User: How can a nanobody grip a site where hydrophobic strand side chains lie among charged residues and backbone groups that need hydrogen-bond partners? The target is the flagellar protein FliL from Alteriqipengyuania halimionae.

Target: MAAYLMGGDHAGSDTDGEHGDTSGEGTDVALVAVEPLLVNLRTNDGQARFLKLRILLAAESPDDVETIETKLPLIIDRYQPFLRELRPEDLAGSAAVYRLKEELILRAADAVGKGVVADVLIQDLIQQ

Starting nanobody: EVQLVESGGGLVQAGGSLRLSCVASGIDISSHAMAWYRQPPGNERDWVATIYRRATKYADSVKGRFTVSRDNAKNTLYLQMNSLEPEDTATYYCWDDTNVIWGQGTLVTVSS

Predicted complex (target, then binder):
Amino acid sequence: MAAYLMGGDHAGSDTDGEHGDTSGEGTDVALVAVEPLLVNLRTNDGQARFLKLRILLAAESPDDVETIETKLPLIIDRYQPFLRELRPEDLAGSAAVYRLKEELILRAADAVGKGVVADVLIQDLIQQ
Amino acid sequence: EVQLVESGGGLVQAGGSLRLSCVASGIDISSHAMAWYRQPPGNERDWVATIYRRATKYADSVKGRFTVSRDNAKNTLYLQMNSLEPEDTATYYCWDDTNVIWGQGTLVTVSS
């Protein structure tokens, strides 16, 4: 007697499988929130300039969330030497933001190993 | 040219629902990290929700009331907003985190 859901033919296209996404909270990535970072920008004109940076860390799998959360202080510590050298012009335009993301990904990998953090998502990038 | 165009905003009474759409052109967003933000009148832009692959995450203020989703065949990001409150009044923006691109915004006004 077949009293269960049909096979995988319904993945991602049919309505009758669409709400199955909501019944499981598990995904092939998971998102970890990070406390906002306030960073002094390096300036040539002597004016104090600050960056408020808020990010999400995308864990490669839900199994990696605990590792990331536990080692968040180490990840943030590895960000500091890079963030300390940022100047306002280093944040101008989308190409600059893309380079920022790539560097944060690399430093997260240095802290927790490759294959743990899949991506770094920018929530806020506000200069003051 | 690459664009994100939001639509579906408008005036709605408290307790009501709206669905916002963000249609991407010039790029394929199916594998991108996408988000919704909102800017209440006179205030800073606030993060609302993010979707990346199948993972979603919501701001506490909208959790349980809003749902982010996407339709890859239509290259479109959605925000379903239920049980709307006057505090949800804002211009809502679509964000492509992967390409670092904002949409133009769509205004939502929730009246009491």

Expert: It has to cover the nonpolar surface while compensating polar groups for the water they lose. All structures and effects here are model predictions, untested by experiment. Numbering is sequential along each chain, without an antibody scheme. Target residues carry the label FliL, and the rest are the nanobody's. Each variant is built on and compared with the reference, the best design so far.

User: Arg54 in CDR2 grazes FliL Thr27 and Asp28, and Val100 in CDR3 rests on FliL Ser94 and Val97. Is R54Y/V100N expected to enhance or reduce affinity?

Expert: It is expected to reduce it greatly. No reliable pose emerges, and this pair alone cannot separate the substitutions' effects.

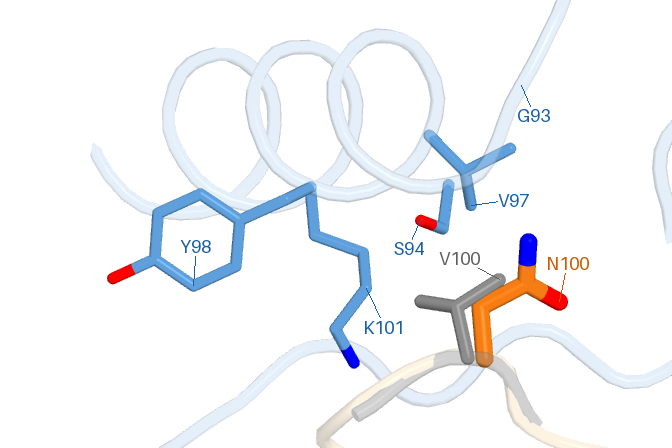
V100N overlaid on the reference pose near FliL Ser94 and Val97, with the old side chain gray, the new orange and target residues blue. These views use one predicted model apiece and draw its polar contacts as dashes; the text follows the consensus of the predictions, so the two can differ.

User: Is V100N alone, changing that same valine, a better binder than the reference?

Expert: No, it is predicted to be poorer. In a shifted pose, Asn100 keeps FliL Val97 but loses FliL Ser94, while Trp95 gains FliL Ile122. A polar amide probably suits this helical surface less than valine does.

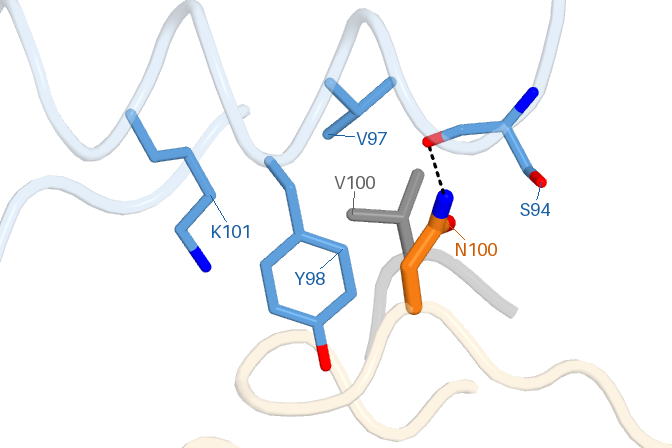
V100N beside FliL Ser94, Val97 and Tyr98.

User: Arg53 in CDR2 lies against FliL Val29. Does R53S weaken binding?

Expert: Yes, in the prediction. The pose moves and Ser53 has no lasting contact, although Tyr52 gains a hydrogen bond to FliL Asp119. Serine may be too short to replace arginine's aliphatic stem.

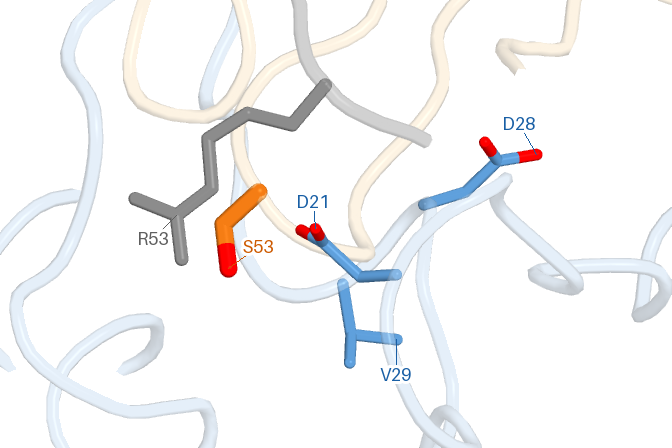
R53S near FliL Asp28 and Val29.

User: Asp97 in CDR3 forms a salt bridge with FliL Lys101, touches FliL Leu121 and hydrogen-bonds to the FliL Ile122 backbone. Is R54V/D97W, which also replaces the lightly engaged Arg54, expected to raise or lower affinity?

Expert: It is expected to lower it sharply, with no dependable pose. Exchanging a charge partner for a bulky ring is a plausible cause, though R54V may contribute.

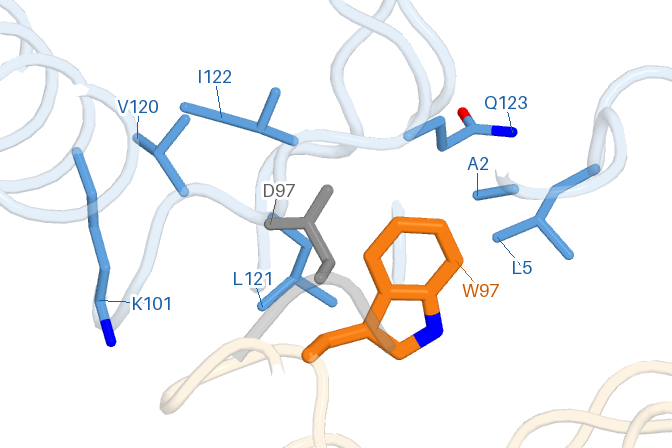
D97W near FliL Lys101, Leu121 and Ile122.

User: In CDR2, Thr50 touches FliL Leu56, and Ala55 touches FliL Val29 and Leu31. Does T50Y/A55F make a better binder?

Expert: No, a far poorer one is predicted, and it cannot be placed confidently. Two aromatic rings may overfill spaces that suit small residues.

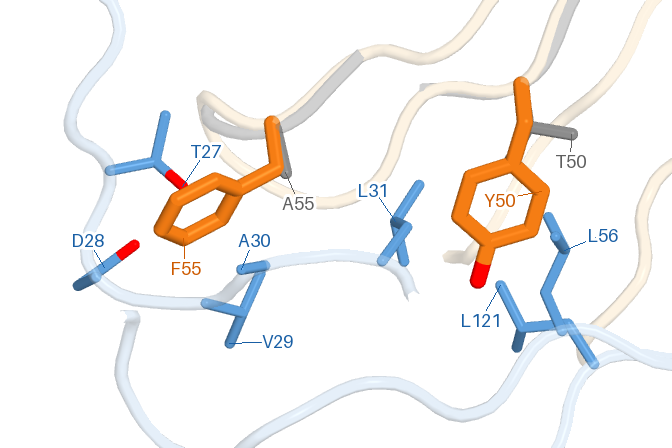
T50Y/A55F overlaid on the reference pose near FliL Val29, Leu31 and Leu56.

User: Does R53N, replacing the arginine against FliL Val29, weaken binding?

Expert: Yes, it is predicted to. Asn53 only brushes that valine as the pose shifts. Tyr52 gains a hydrogen bond to FliL Asp119 and Asp97 packs against FliL Ile122, yet short polar residues seem a poor fit at position 53.

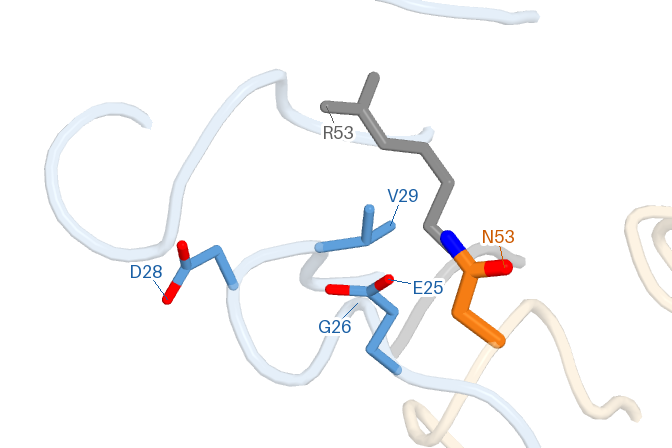
R53N beside FliL Asp28 and Val29.

User: Ala33 in CDR1 sits on FliL Leu121, while Arg54 skims FliL Thr27 and Asp28. Is A33V/R54K expected to enhance or reduce affinity?

Expert: It is expected to enhance it, and becomes the reference. Val33 reaches FliL Asp119 and Leu121, and Lys54 settles against FliL Asp28. In the shifted pose, Tyr52 gains FliL Ala30 and a hydrogen bond to the FliL Ala59 backbone. Arg53 leaves FliL Val29, and Tyr37 and Asp97 lose bonds to the backbone of FliL Gln123 and Ile122, respectively. Fuller packing by valine or lysine's fit beside an acid could explain the gain, but neither is isolated.

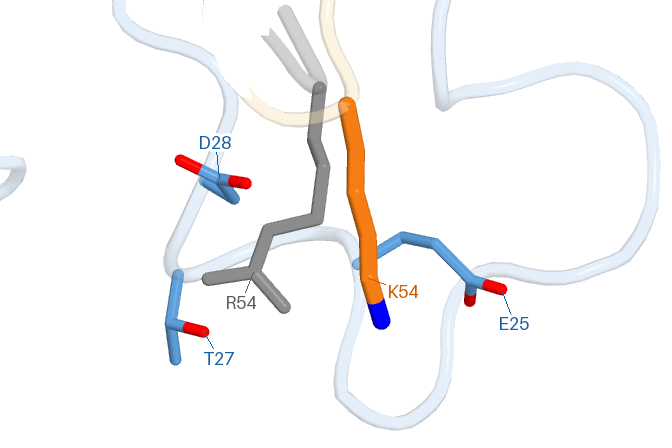
R54K beside FliL Thr27 and Asp28.

User: Arg53 now hydrogen-bonds to the FliL Glu60 backbone. Is the R53L version a better binder?

Expert: Yes, it is predicted to be better, and is carried forward. The pose adjusts, with Leu53 only grazing FliL Ala30. Nonpolar bulk may suit this position, but the contacts do not explain the gain.

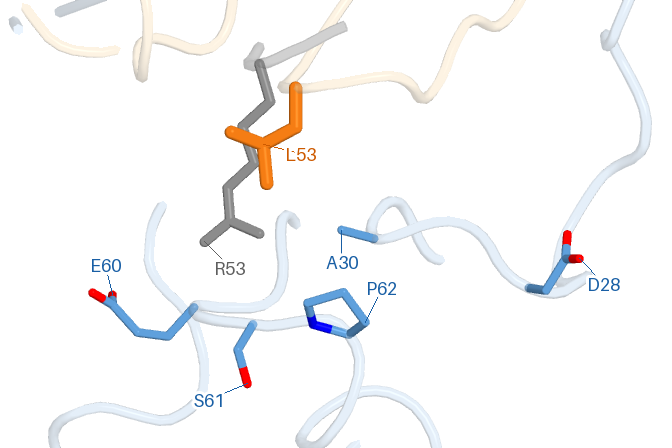
R53L near FliL Ala30 and Glu60.

User: Val33 and Asp97 both touch FliL Asp119 and Leu121, and Asp97 pairs with FliL Lys101. Does V33A/D97N weaken binding?

Expert: Yes, modelled binding is weaker. Ala33 keeps only FliL Leu121, while Asn97 touches that leucine and bonds to the FliL Ile122 backbone. The salt bridge disappears, and the shifted Tyr52 loses its bond to FliL Ala59. These losses may outweigh relief from repulsion between Asp97 and FliL Asp119.

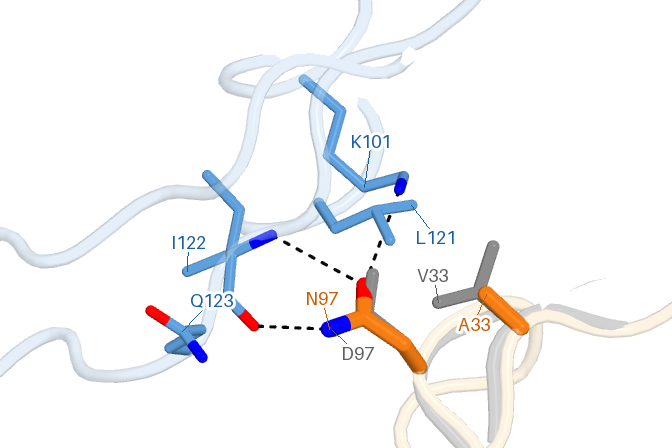
V33A/D97N near FliL Lys101, Leu121 and Ile122, with the reference overlaid on the new pose.

User: Leu53 brushes FliL Ala30, and Asp97 holds FliL Lys101 through both side chain and backbone. Is L53G/D97P expected to raise or lower affinity?

Expert: A large drop is expected, with no trustworthy pose. Proline removes the charge and constrains the backbone, while glycine may loosen CDR2.

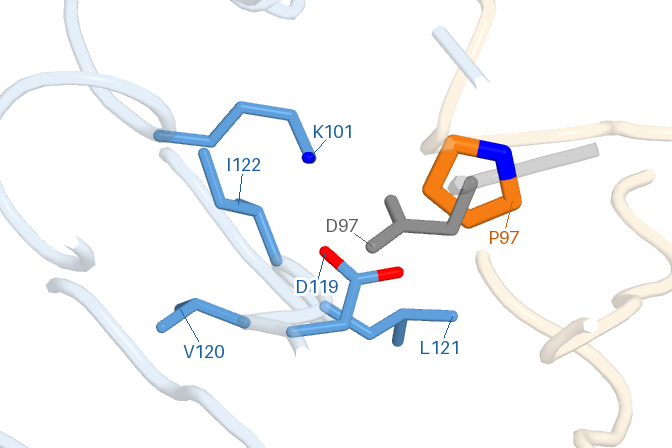
D97P overlaid on the reference pose near FliL Lys101 and Asp119.

User: Val100 now rests on FliL Tyr98. Does D97I/V100R, also replacing the partner of FliL Lys101, give a better binder?

Expert: No, it is predicted to be much poorer, and its placement is uncertain. Removing an acid and adding a positive charge near that lysine is probably unfavorable.

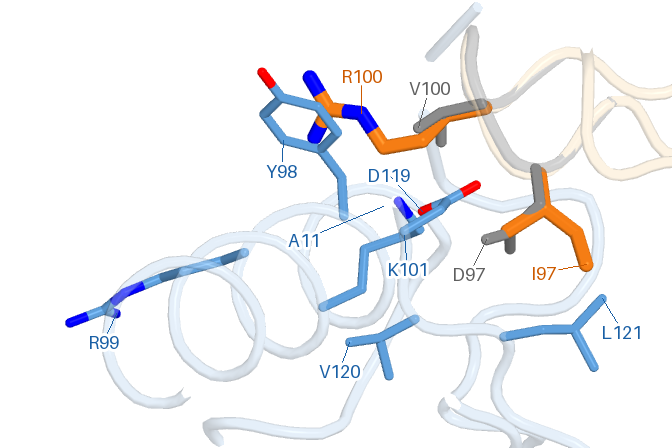
D97I/V100R overlaid on the reference pose near FliL Tyr98 and Lys101.

User: Lys57 in CDR2 lies across FliL Leu31 and Leu56, and Val33 covers FliL Asp119 and Leu121. Does V33A/K57Y weaken binding?

Expert: Yes, predicted binding falls steeply, leaving no reliable pose. Alanine may give up packing, and a rigid ring may not fit where flexible lysine does.

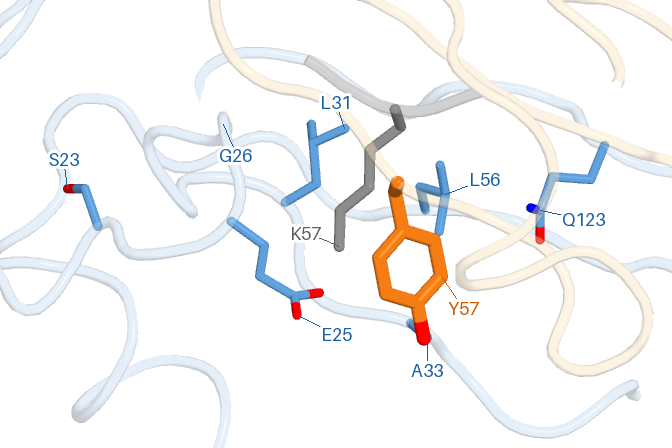
K57Y near FliL Leu31 and Leu56.

User: Ala35 in CDR1 just reaches FliL Leu121, and Tyr58 in CDR2 has no consistent target contact. Is A35K/Y58K expected to enhance or reduce affinity?

Expert: It is expected to reduce it greatly, with no convincing pose. Lys35 might crowd a charge against the hydrophobic strand, though Y58K could also matter.

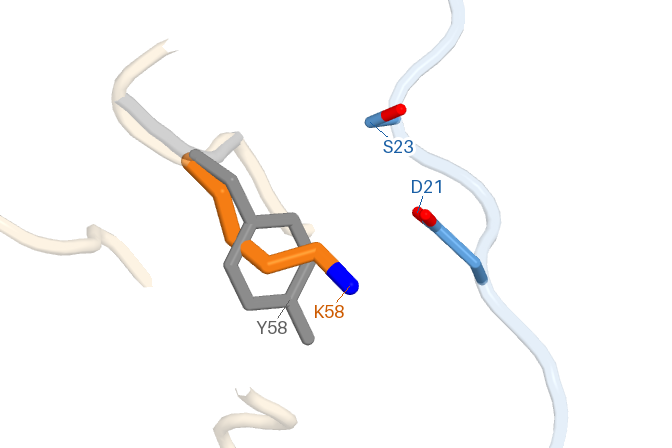
Y58K overlaid on the reference pose near FliL Asp21 and Ser23.

User: Y58E/D97V changes that unengaged tyrosine and the aspartate paired with FliL Lys101. Is it a better binder?

Expert: No, it is computed to be far poorer, without a dependable pose. Losing the salt bridge is again a likely factor, but its share is unknown.

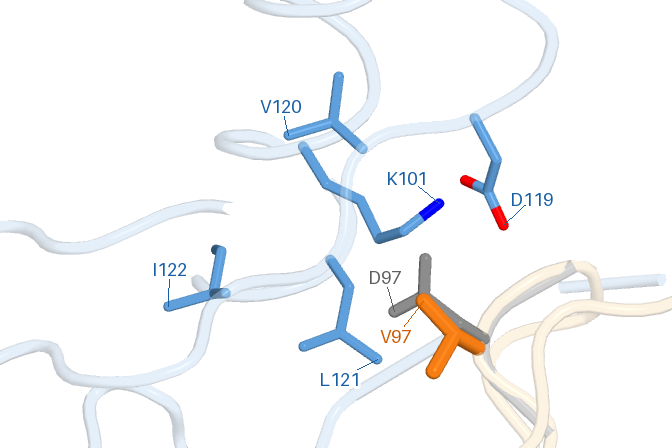
D97V overlaid on the reference pose near FliL Lys101 and Leu121.

User: Tyr52 in CDR2 contacts FliL Ala30, Leu31 and Ala58 and bonds to the FliL Ala59 backbone. Ala55 touches FliL Val29 and Leu31. Does Y52F/A55T weaken binding?

Expert: Yes, according to the prediction. The pose shifts, and Phe52 keeps the packing but loses the hydrogen bond. Thr55 retains FliL Leu31 and bonds to the backbone of FliL Asp28 and Ala30. The missing tyrosine hydroxyl or threonine's branching may cost more than those bonds return.

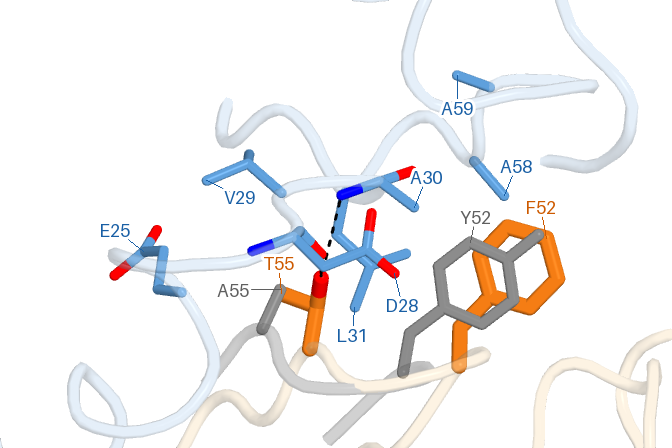
Y52F/A55T near FliL Asp28, Ala30, Leu31 and Ala59.

User: Is K57I, replacing the lysine across FliL Leu31 and Leu56, expected to raise or lower affinity?

Expert: It is expected to lower it. The pose moves and Ile57 keeps only FliL Leu56, suggesting that reach and flexibility matter more here than hydrophobicity alone.

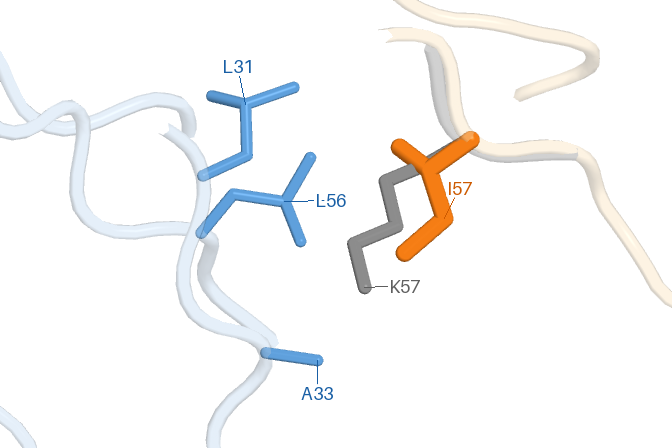
K57I near FliL Leu31 and Leu56, with the reference overlaid on the new pose.

User: With Ala55 against FliL Val29 and Leu31, and Tyr58 lacking a steady partner, is A55S/Y58M a better binder?

Expert: Yes, it is predicted to be better, and becomes the reference. Ser55 keeps FliL Leu31 and hydrogen-bonds to the FliL Ala30 backbone. Met58 makes no lasting contact, and Thr98 loses a bond to FliL Asp119 as the pose shifts. Serine plausibly satisfies the backbone with little added bulk, though Met58 could help indirectly.

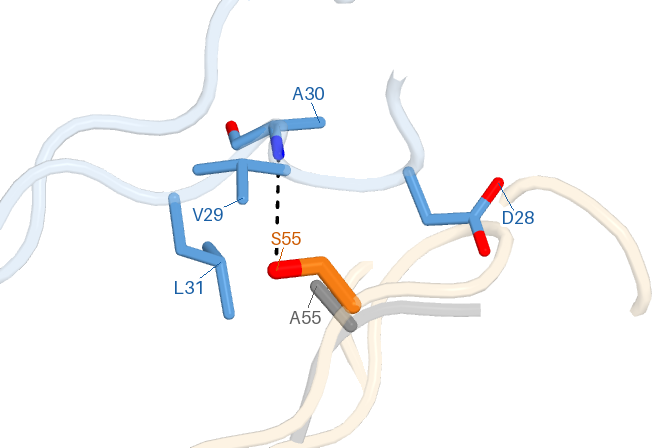
A55S beside FliL Val29, Ala30 and Leu31.

User: Which design comes out best overall?

Expert: The one carrying A33V/R53L/R54K/A55S/Y58M. It is predicted to bind far better than the start, with a confidently modelled interface.

Final nanobody: EVQLVESGGGLVQAGGSLRLSCVASGIDISSHVMAWYRQPPGNERDWVATIYLKSTKMADSVKGRFTVSRDNAKNTLYLQMNSLEPEDTATYYCWDDTNVIWGQGTLVTVSS

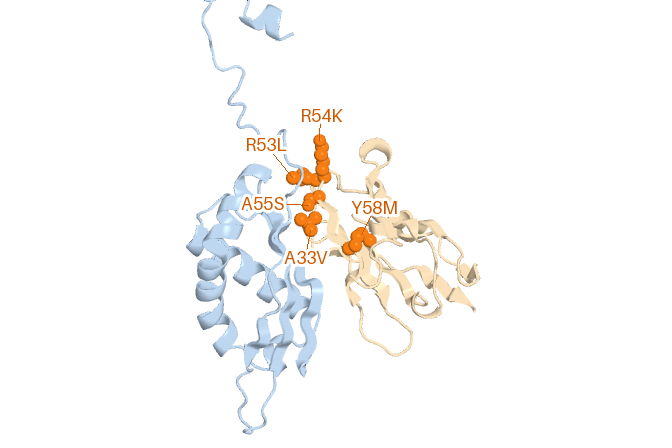
The final complex, with FliL pale blue, the nanobody pale orange and side chains that differ from the start as orange spheres.

User: What does this target want from a binder?

Expert: The predictions favor closely fitted packing on its strands, edged by hydrogen bonds to its backbone. Val33 covers FliL Leu121, while compact Thr50 and long, flexible Lys57 cover FliL Leu31 and Leu56. Hydroxyl-bearing Tyr37, Tyr52 and Ser55 bond to the backbone of FliL Ile122, Ala59 and Ala30, respectively, and Trp47 rests on FliL Gln123.

On the helix, they favor acidic Asp97 opposite FliL Lys101, although position 97 never changes alone, and nonpolar Val100 against FliL Tyr98. Near the target's loops, they favor Leu53, with Lys54 beside FliL Asp28.

They argue against short polar residues at nanobody position 53, isoleucine at 57 and asparagine at 100. On the less certain evidence of paired substitutions, they also disfavor losing the charge at 97 or the hydroxyl at 52, putting lysine at 35, and adding aromatic bulk at 50, 55 or 57.